The target is the NadR/Ttd14 AAA domain-containing protein from a Micromonosporaceae bacterium.

Target sequence: MKTFKVAVTGTHSTGKTTFAEALKETLDAQGYNTVCVSDLGEECRDRGFNILYDHTPQSTLWIMTEGIRREMEAALTANVIIVDRPVPDALGYYRAALSYRDEASPETWASYLSSLAGHHAATYDLIFNSRLDPSIPLGTNKPRDPDGKFRRLADEAVADVLVDLGIDHLSLTVDNTAAAVQLVLDQVRTHIGRSK

Starting nanobody, numbered sequentially rather than by an antibody scheme: QVQLVESGGGLVQAGDSLTLSCAASGRTFSNYAMGWFRQHPGKEREFVASITGSSRTTYYADSVKGRFTISRDDVKNMVYLQMNSLKPEDTAVYYCAAVTSSAGAGWREFYDYWGQGTQVTVSS

Modelled complex:
Amino acid sequence: MKTFKVAVTGTHSTGKTTFAEALKETLDAQGYNTVCVSDLGEECRDRGFNILYDHTPQSTLWIMTEGIRREMEAALTANVIIVDRPVPDALGYYRAALSYRDEASPETWASYLSSLAGHHAATYDLIFNSRLDPSIPLGTNKPRDPDGKFRRLADEAVADVLVDLGIDHLSLTVDNTAAAVQLVLDQVRTHIGRSK
Amino acid sequence: QVQLVESGGGLVQAGDSLTLSCAASGRTFSNYAMGWFRQHPGKEREFVASITGSSRTTYYADSVKGRFTISRDDVKNMVYLQMNSLKPEDTAVYYCAAVTSSAGAGWREFYDYWGQGTQVTVSS
């Protein structure tokens, strides 16, 4: 079975949620079996790992490997996978956490996580990067980032990872969301063909 | 950051040829897909032609196919639009633009960098 994977990078934003919802609705209406792989941050925290500005190499690797596992399983049955915060995002959040704490990564961990993110990124057929929109308020579930400092650091770090690793991507904005949905549909049709 | 500056526009007669140039500066020009767009008076910018970075794949709007040719020189960081058999309908402001992904090469909505434009006027 051919599967198309589209990833949306970046920090939380209304434009990213709107895009993912509209994309899934459009693909479902066209008869594609579409699965979303969700953000793993809360699950990682619930299992006892440190996340956000307290991210460690271990929490980062857990998010990366659990995300990869879910993508592989979804590919067994889905025509299209929508990945919210793909593997390179975890590396960006780790870098932001280090910057937030004014720390450096151990070189062996930095090298390993970068290699994993770079190799896995090649499995995504399209990657969109959604940049921070300062007009969107911080989520109510983020009391440990009162001035939005980590959110801004994460936004910059995710964008830097894409550039640093040479990962091909498109900007996703509130103004191009409809075009982004249509572009994905056109690419899916070319990659897979019409579902019925 | 990428800066784009167009040149080569002007007034010509129907049937003439004209070459537009776009000088690009900034980071890794060779990785960008480059495009030409045009804006007729009172209309939205419309796609004319694009060329990808590494694969050199070209795309053309139906209205210019066979008459226009896009090319690039990554050593000089230049993009060209050769316009042959010009028609009055080709009268527009022509914009050079860049996008970071080949997937967006035919979609004006994804082009992040734009030049200021150069006027082409084709008289009857």
């Amino acid at each position: 079975m051919k599967t198309f994977k589209v990833a949306v990078t970046g920090t939380h934003s209304t434009g990213k949620t709107t895009f993912a919802e509209a994309l899934k609705e459009t693909l479902d209406a066209q008869g594609y079996n579409t699965v979303c792989v969700s953000d793993l941050g809360e699950e990682c925290r619930d299992r006892g790992f440190n996340i956000l500005y307290d991210h460690t190499p271990q929490s980062t690797l857990w998010i990366m490997t659990e995300g990869i596992r879910r993508e592989m399983e979804a590919a067994l049955t889905a025509n299209v996978i929508i990945v919210d915060r793909p593997v390179p995002d975890a590396l960006g959040y780790y870098r932001a956490a280090l910057s937030y704490r004014d720390e450096a990564s151990p070189e062996t961990w930095a090298s390993y996580l970068s290699s994993l993110a770079g190799h896995h990124a090649a499995t995504y057929d399209l990657i969109f990067n959604s940049r921070l929109d300062p007009s969107i308020p911080l989520g109510t579930n983020k009391p440990r980032d009162p001035d939005g400092k980590f959110r801004r650091l994460a936004d910059e770090a995710v964008a830097d990872v894409l550039v640093d690793l040479g990962i091909d991507h498109l900007s996703l904005t509130v103004d191009n969301t409809a075009a982004a949905v249509q572009l994905v549909l056109d690419q899916v049709r070319t990659h897979i063909g019409r579902s019925k | 950051q990428v800066q784009l500056v167009e040149s080569g526009g002007g007034l010509v007669q129907a049937g003439d040829s004209l070459t537009l140039s776009c000088a690009a500066s900034g980071r890794t020009f060779s990785n960008y897909a480059m495009g030409w767009f045009r804006q007729h008076p009172g209309k939205e910018r419309e796609f004319v032609a694009s060329i990808t970075g590494s694969s050199r794949t070209t795309y053309y709007a139906d209205s210019v196919k066979g008459r226009f040719t896009i090319s690039r020189d990554d050593v000089k960081n230049m993009v060209y639009l050769q316009m042959n058999s010009l028609k009055p309908e080709d009268t527009a402001v022509y914009y050079c633009a860049a996008v970071t992904s080949s997937a967006g090469a035919g979609w004006r909505e994804f082009y992040d960098y734009w030049g200021q434009g150069t006027q082409v006027t084709v008289s009857s």

All structures and binding effects here are computed predictions, so experiments might show something different.

## Arg27 to Lys

The binder's Arg27, in CDR1, only grazes target Val163. Can a candidate with Lys here out-bind its parent, the starting design?

No, it is predicted to tie, so the parent stays. Lys27 makes no lasting contact, which suggests that the original touch contributes little.

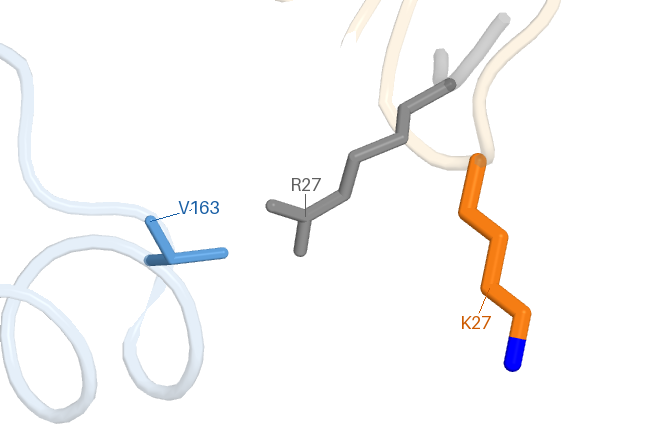
Arg27 to Lys near target Val163, with the old side chain gray, the new one orange and the target blue. Throughout, dashed lines are the polar contacts of just the one model drawn; the discussion ignores those that don't recur across predictions.

## Ser101 to Val

Ser101, in CDR3, rests against target Leu170. Is changing it to Val bad news for binding?

Yes, predicted binding suffers badly. The candidate has no reliable pose, so any reason is tentative, but a branched side chain may not fit here.

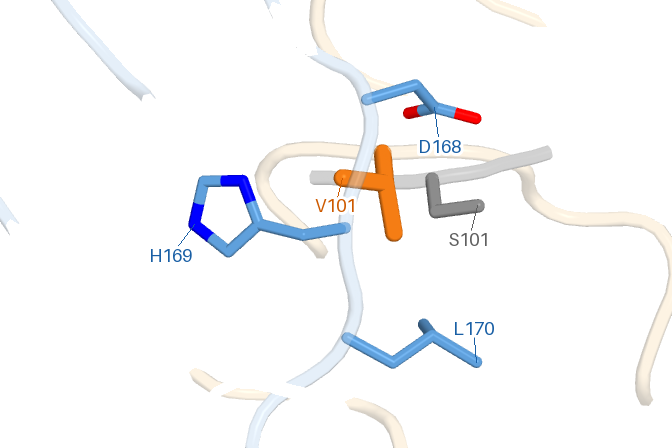
Ser101 to Val, laid onto the parent's pose beside target Asp168, His169 and Leu170.

## Ser101 to Gly and Gly104 to Ser

Ser101 sits on target Leu170, while the binder's Gly104 brushes target Leu170 and Leu183. Are these substitutions likely to strengthen binding?

No, they are expected to weaken it greatly. No dependable pose emerges, and this candidate alone cannot separate their effects.

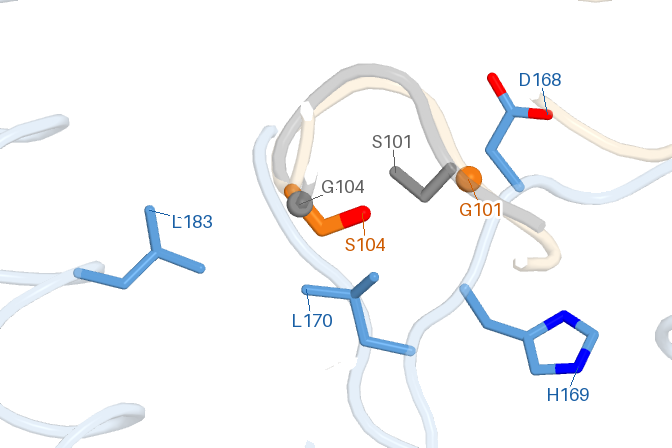
Ser101 to Gly and Gly104 to Ser, with target Asp168, His169, Leu170 and Leu183.

## Thr100 to Gln

Thr100, in CDR3, hydrogen-bonds to the backbone of target His169. Does Gln make the nanobody bind better?

Yes, predicted binding goes up, and this candidate becomes the parent. Gln100 forms a backbone-to-backbone hydrogen bond with target His169 and also lies against that residue. The longer side chain probably helps by adding packing around a polar anchor.

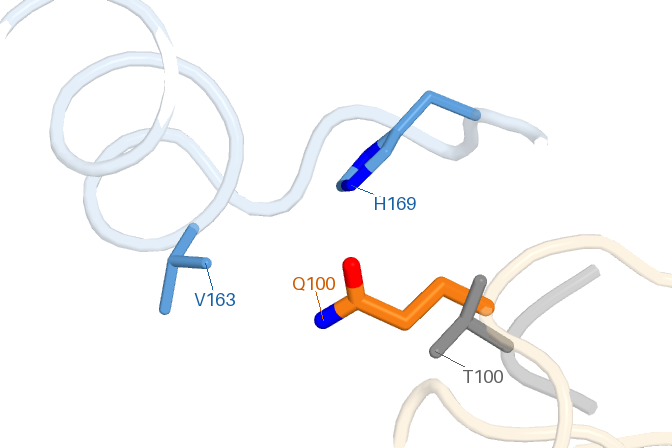
Thr100 to Gln, with target Val163 and His169.

## Gly104 to Leu and Glu109 to Ile

In CDR3, Gly104 skims target Leu170 and Leu183, while Glu109 makes a backbone hydrogen bond to target Asn176 and leans on target Ala179. What do these substitutions do to affinity?

They lower predicted affinity and are dropped. Leu104 meets target Leu170, and Ile109 rests on target Asn176 without the hydrogen bond or the Ala179 contact. Nearby, binder Ser102 gains hydrogen bonds to target Asp168, while binder Ser101 loses the parent's contact with target His169. The added hydrophobic packing apparently fails to repay the disruption, though either substitution could be responsible.

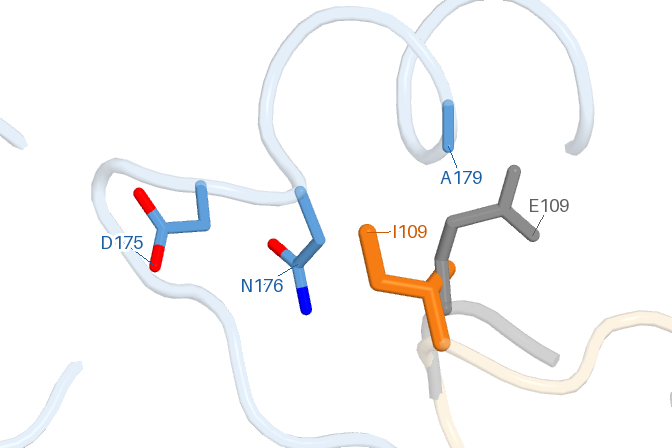
Glu109 to Ile, with target Asp175, Asn176 and Ala179.

## Ser101 to Gly

The parent's Ser101 nestles against target His169 and Leu170. Can a candidate with Gly here out-bind it?

No, it falls far short in the prediction, with no trustworthy pose. This substitution could therefore account for the earlier loss alongside Gly104 to Ser. Glycine removes the side chain and may leave the loop too flexible.

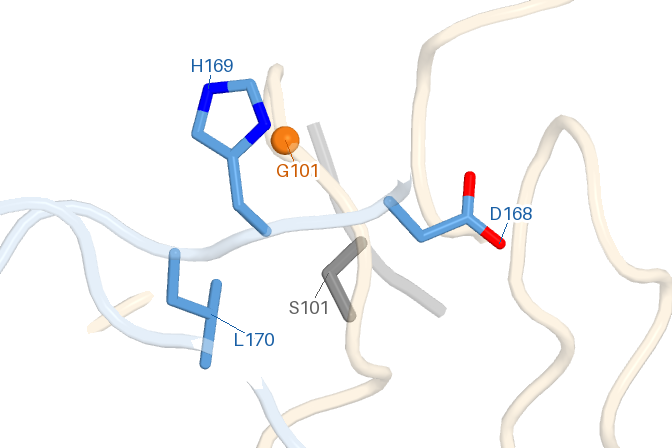
Ser101 to Gly, with target Asp168, His169 and Leu170.

## Ser102 to Gly

Ser102, in CDR3, has no consistent target contact in the parent. Is Gly bad news here?

No, the predicted effect is neutral, and Ser stays. Gly102 makes no lasting contact either, so this side chain seems to matter little.

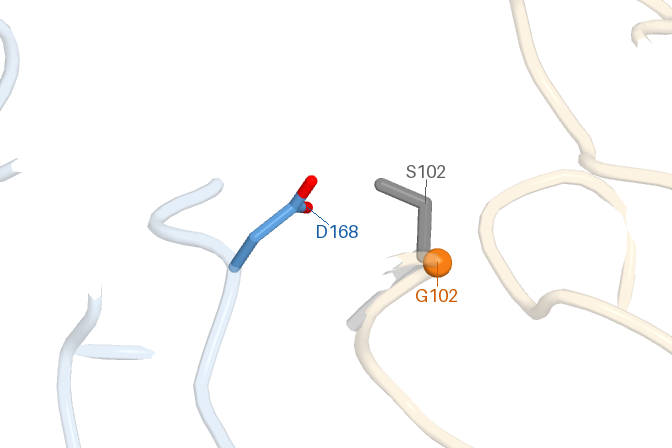
Ser102 to Gly, with target Asp168.

## Gly104 to Lys

The binder's Gly104 lightly touches target Leu170 and Leu183. Is Lys likely to strengthen binding?

No, it is expected to weaken it sharply. Lys104 only grazes target Leu183 and Gln187. Again, binder Ser102 gains hydrogen bonds to target Asp168, and binder Ser101 leaves target His169. A long, charged side chain may fit poorly beside these leucines and displace the loop.

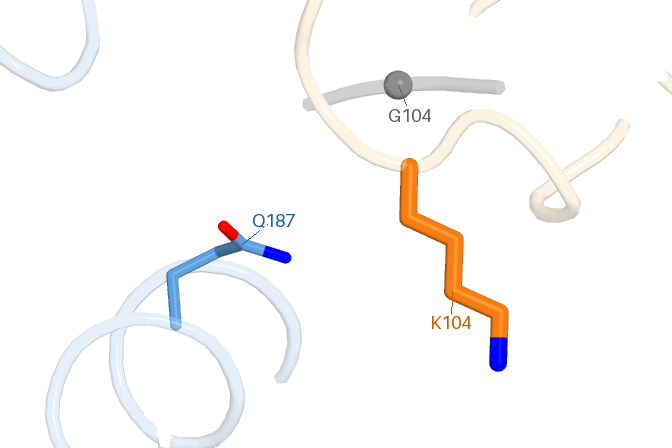
Gly104 to Lys near target Gln187, with the parent laid onto the new pose.

## Ser101 to Lys and Ser102 to Trp

Ser101 lies against target His169 and Leu170, while its neighbor Ser102 has no stable partner on the target. Do these larger residues improve binding?

No, modelled binding is far worse, and the pose is uncertain. Crowding is plausible given the sensitivity of position 101, but neither substitution is isolated.

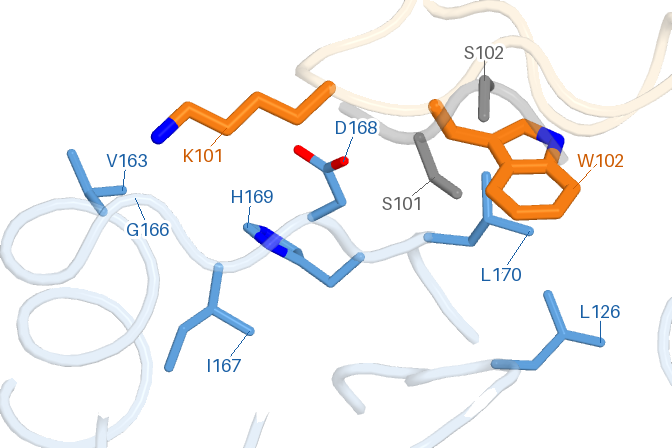
Ser101 to Lys and Ser102 to Trp, with target Leu126, Val163 and Gly166 through Leu170.

## Gly104 to Arg

The binder's Gly104 sits just within reach of target Leu170 and Leu183. What does Arg do to affinity?

It lowers predicted affinity steeply. Arg104 merely brushes target Asp186 and Gln187, and the contacts of binder Ser101 and Ser102 shift as they do with Lys104. The nearby negative charge seems not to compensate for extra bulk or the loss of glycine's backbone freedom.

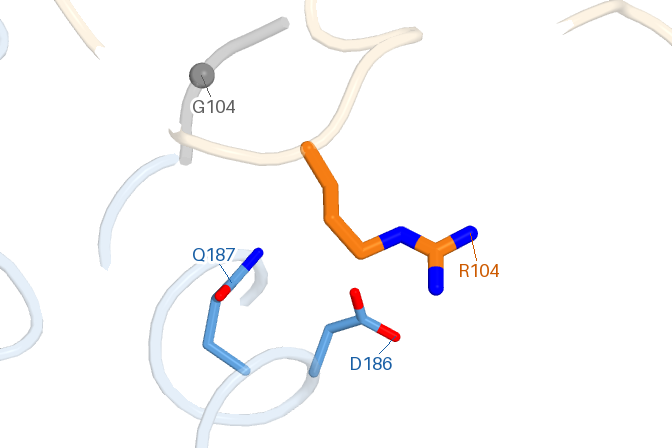
Gly104 to Arg near target Asp186 and Gln187, with the parent laid onto the new pose.

## Arg56 to Gly and Gln100 to Gly

Arg56, in CDR2, makes no regular target contact, whereas binder Gln100 holds target His169 through packing and a backbone hydrogen bond. Can this candidate out-bind the parent?

No, it is predicted to fall far short and cannot be placed reliably. Losing the Gln100 packing is a plausible cause, though this pair alone cannot establish that.

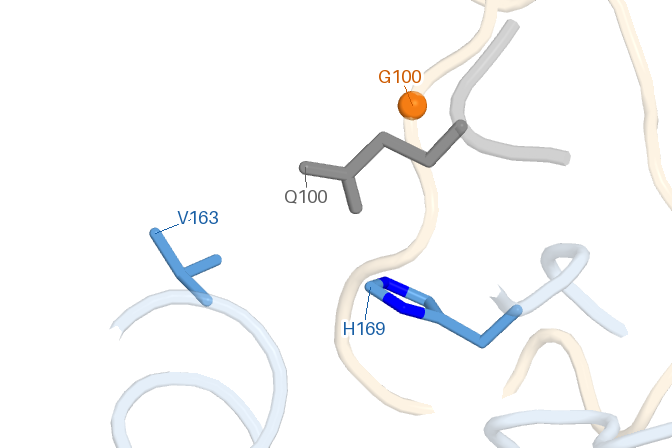
Gln100 to Gly, laid onto the parent's pose beside target Val163 and His169.

## Phe110 to Leu and Asp112 to Gly

In CDR3, Phe110 sits among target Phe128, Leu170, Asn176, Ala179, Ala180 and Leu183, and Asp112 hydrogen-bonds to target Ser171. Is replacing both bad news?

Yes, computed binding suffers severely, and no convincing pose remains. Leucine may underfill the largely hydrophobic patch between strand and helix, and glycine has no side chain to hydrogen-bond with. Their separate costs are unknown.

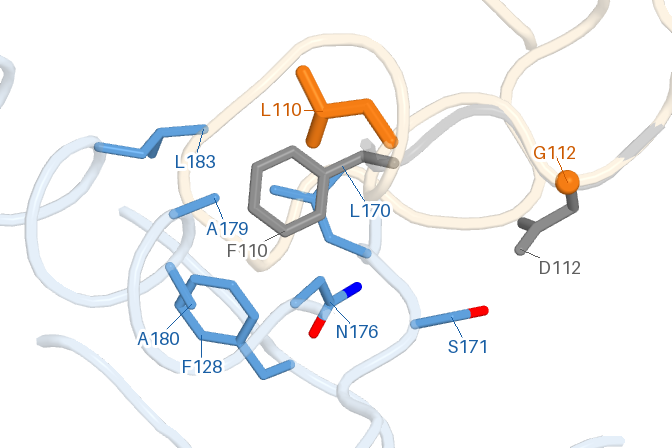
Phe110 to Leu and Asp112 to Gly, laid onto the parent's pose among target Phe128, Leu170, Ser171, Asn176, Ala179, Ala180 and Leu183.

## Ala103 to Val and Gly106 to Glu

In CDR3, Ala103 just reaches target Leu126, Leu183 and Gln187, while Gly106 has no persistent contact. Are these substitutions likely to strengthen binding?

Yes, the prediction improves, and both carry forward into the new parent. Val103 presses against all three target residues, while Glu106 remains unengaged. Fuller hydrophobic packing may explain the gain, but neither substitution is tested alone. Binder Ser102 also gains a backbone hydrogen bond to target Asp168, and binder Ser101 loses target His169, a shift seen in weaker candidates too.

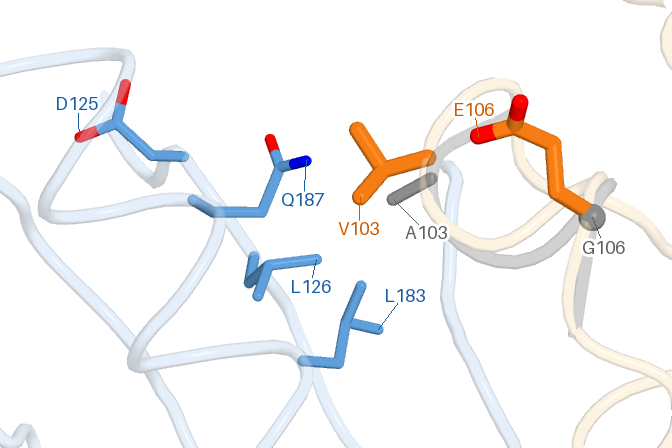
Ala103 to Val and Gly106 to Glu, with target Asp125, Leu126, Leu183 and Gln187.

## Arg56 to Gly

Arg56, in CDR2, still has no firm contact with the target. Does changing it alone to Gly improve binding?

No, predicted binding stays about the same, and Arg is kept. Gly56 is equally uninvolved, which points to Gln100 to Gly as the likely cause of the earlier paired loss.

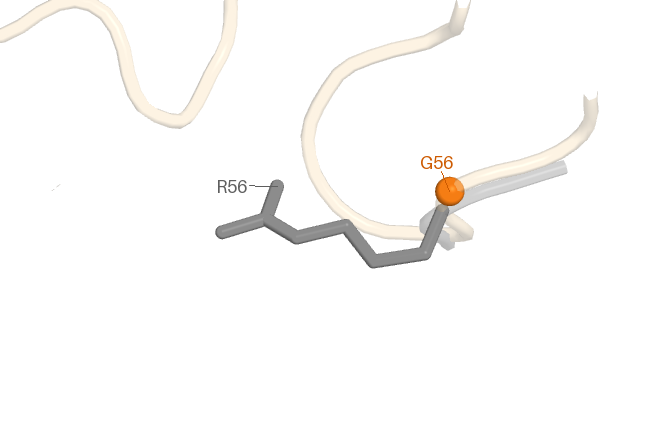
Arg56 to Gly, with no target residue close enough to draw.

## Tyr32 to Lys and Val99 to Arg

Tyr32, in CDR1, makes no sustained contact, and Val99, in CDR3, skims target His169 and Leu170. What do these substitutions do to affinity?

They lower predicted affinity greatly, leaving no credible pose, so the parent stays. The sparse contacts do not explain this. The new charges might disturb the nanobody's own loop packing.

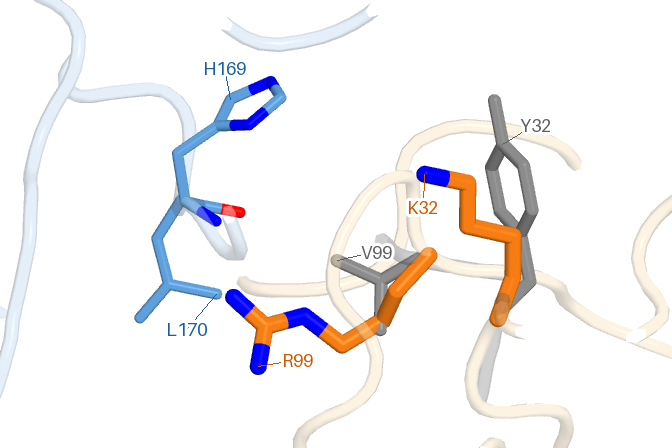
Val99 to Arg and Tyr32 to Lys, laid onto the parent's pose beside target His169 and Leu170.

## What does this target want from a binder?

The best design carries Thr100 to Gln, Ala103 to Val and Gly106 to Glu. It is predicted to bind far better than the starting nanobody, with a confidently modelled interface.

Final sequence: QVQLVESGGGLVQAGDSLTLSCAASGRTFSNYAMGWFRQHPGKEREFVASITGSSRTTYYADSVKGRFTISRDDVKNMVYLQMNSLKPEDTAVYYCAAVQSSVGAEWREFYDYWGQGTQVTVSS

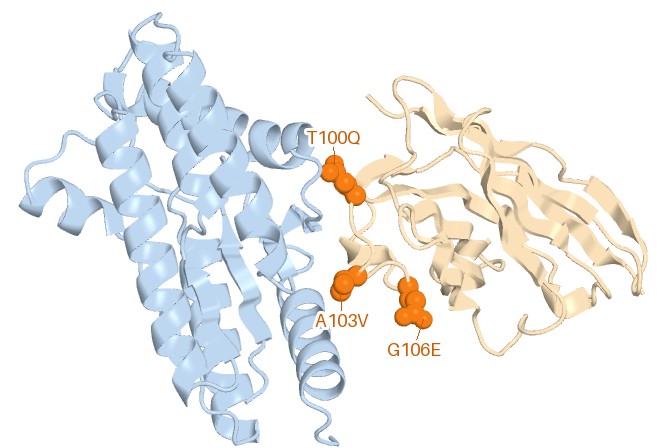
The final complex, with the target pale blue, the binder pale orange and the substituted side chains as orange spheres.

The predictions favor an interface carried by CDR3, combining hydrogen bonds with hydrophobic packing. On the polar side, Gln100 bonds to the backbones of target Ile167 and His169 and rests against the histidine. Small, polar Ser101 fits against target Leu170, and Asp112 bonds to target Ser171. Binder Ser102 and Glu109 add backbone hydrogen bonds to target Asp168 and Asn176, respectively.

On the hydrophobic side, binder Val103, Trp107 and Phe110 gather around Leu183 on the target's helix. The favored arrangement has a compact nonpolar side chain at 103 and aromatics at 107 and 110, although Trp107 is never varied.

The predictions argue against shrinking or enlarging the binder's Ser101, placing long, positively charged residues at 104, and probably removing the side chain at 100. They also disfavor trimming Phe110 and Asp112 together, or putting positive charges at both 32 and 99. Binder positions 27, 56 and 102 tolerate the single substitutions tried, with no predicted gain.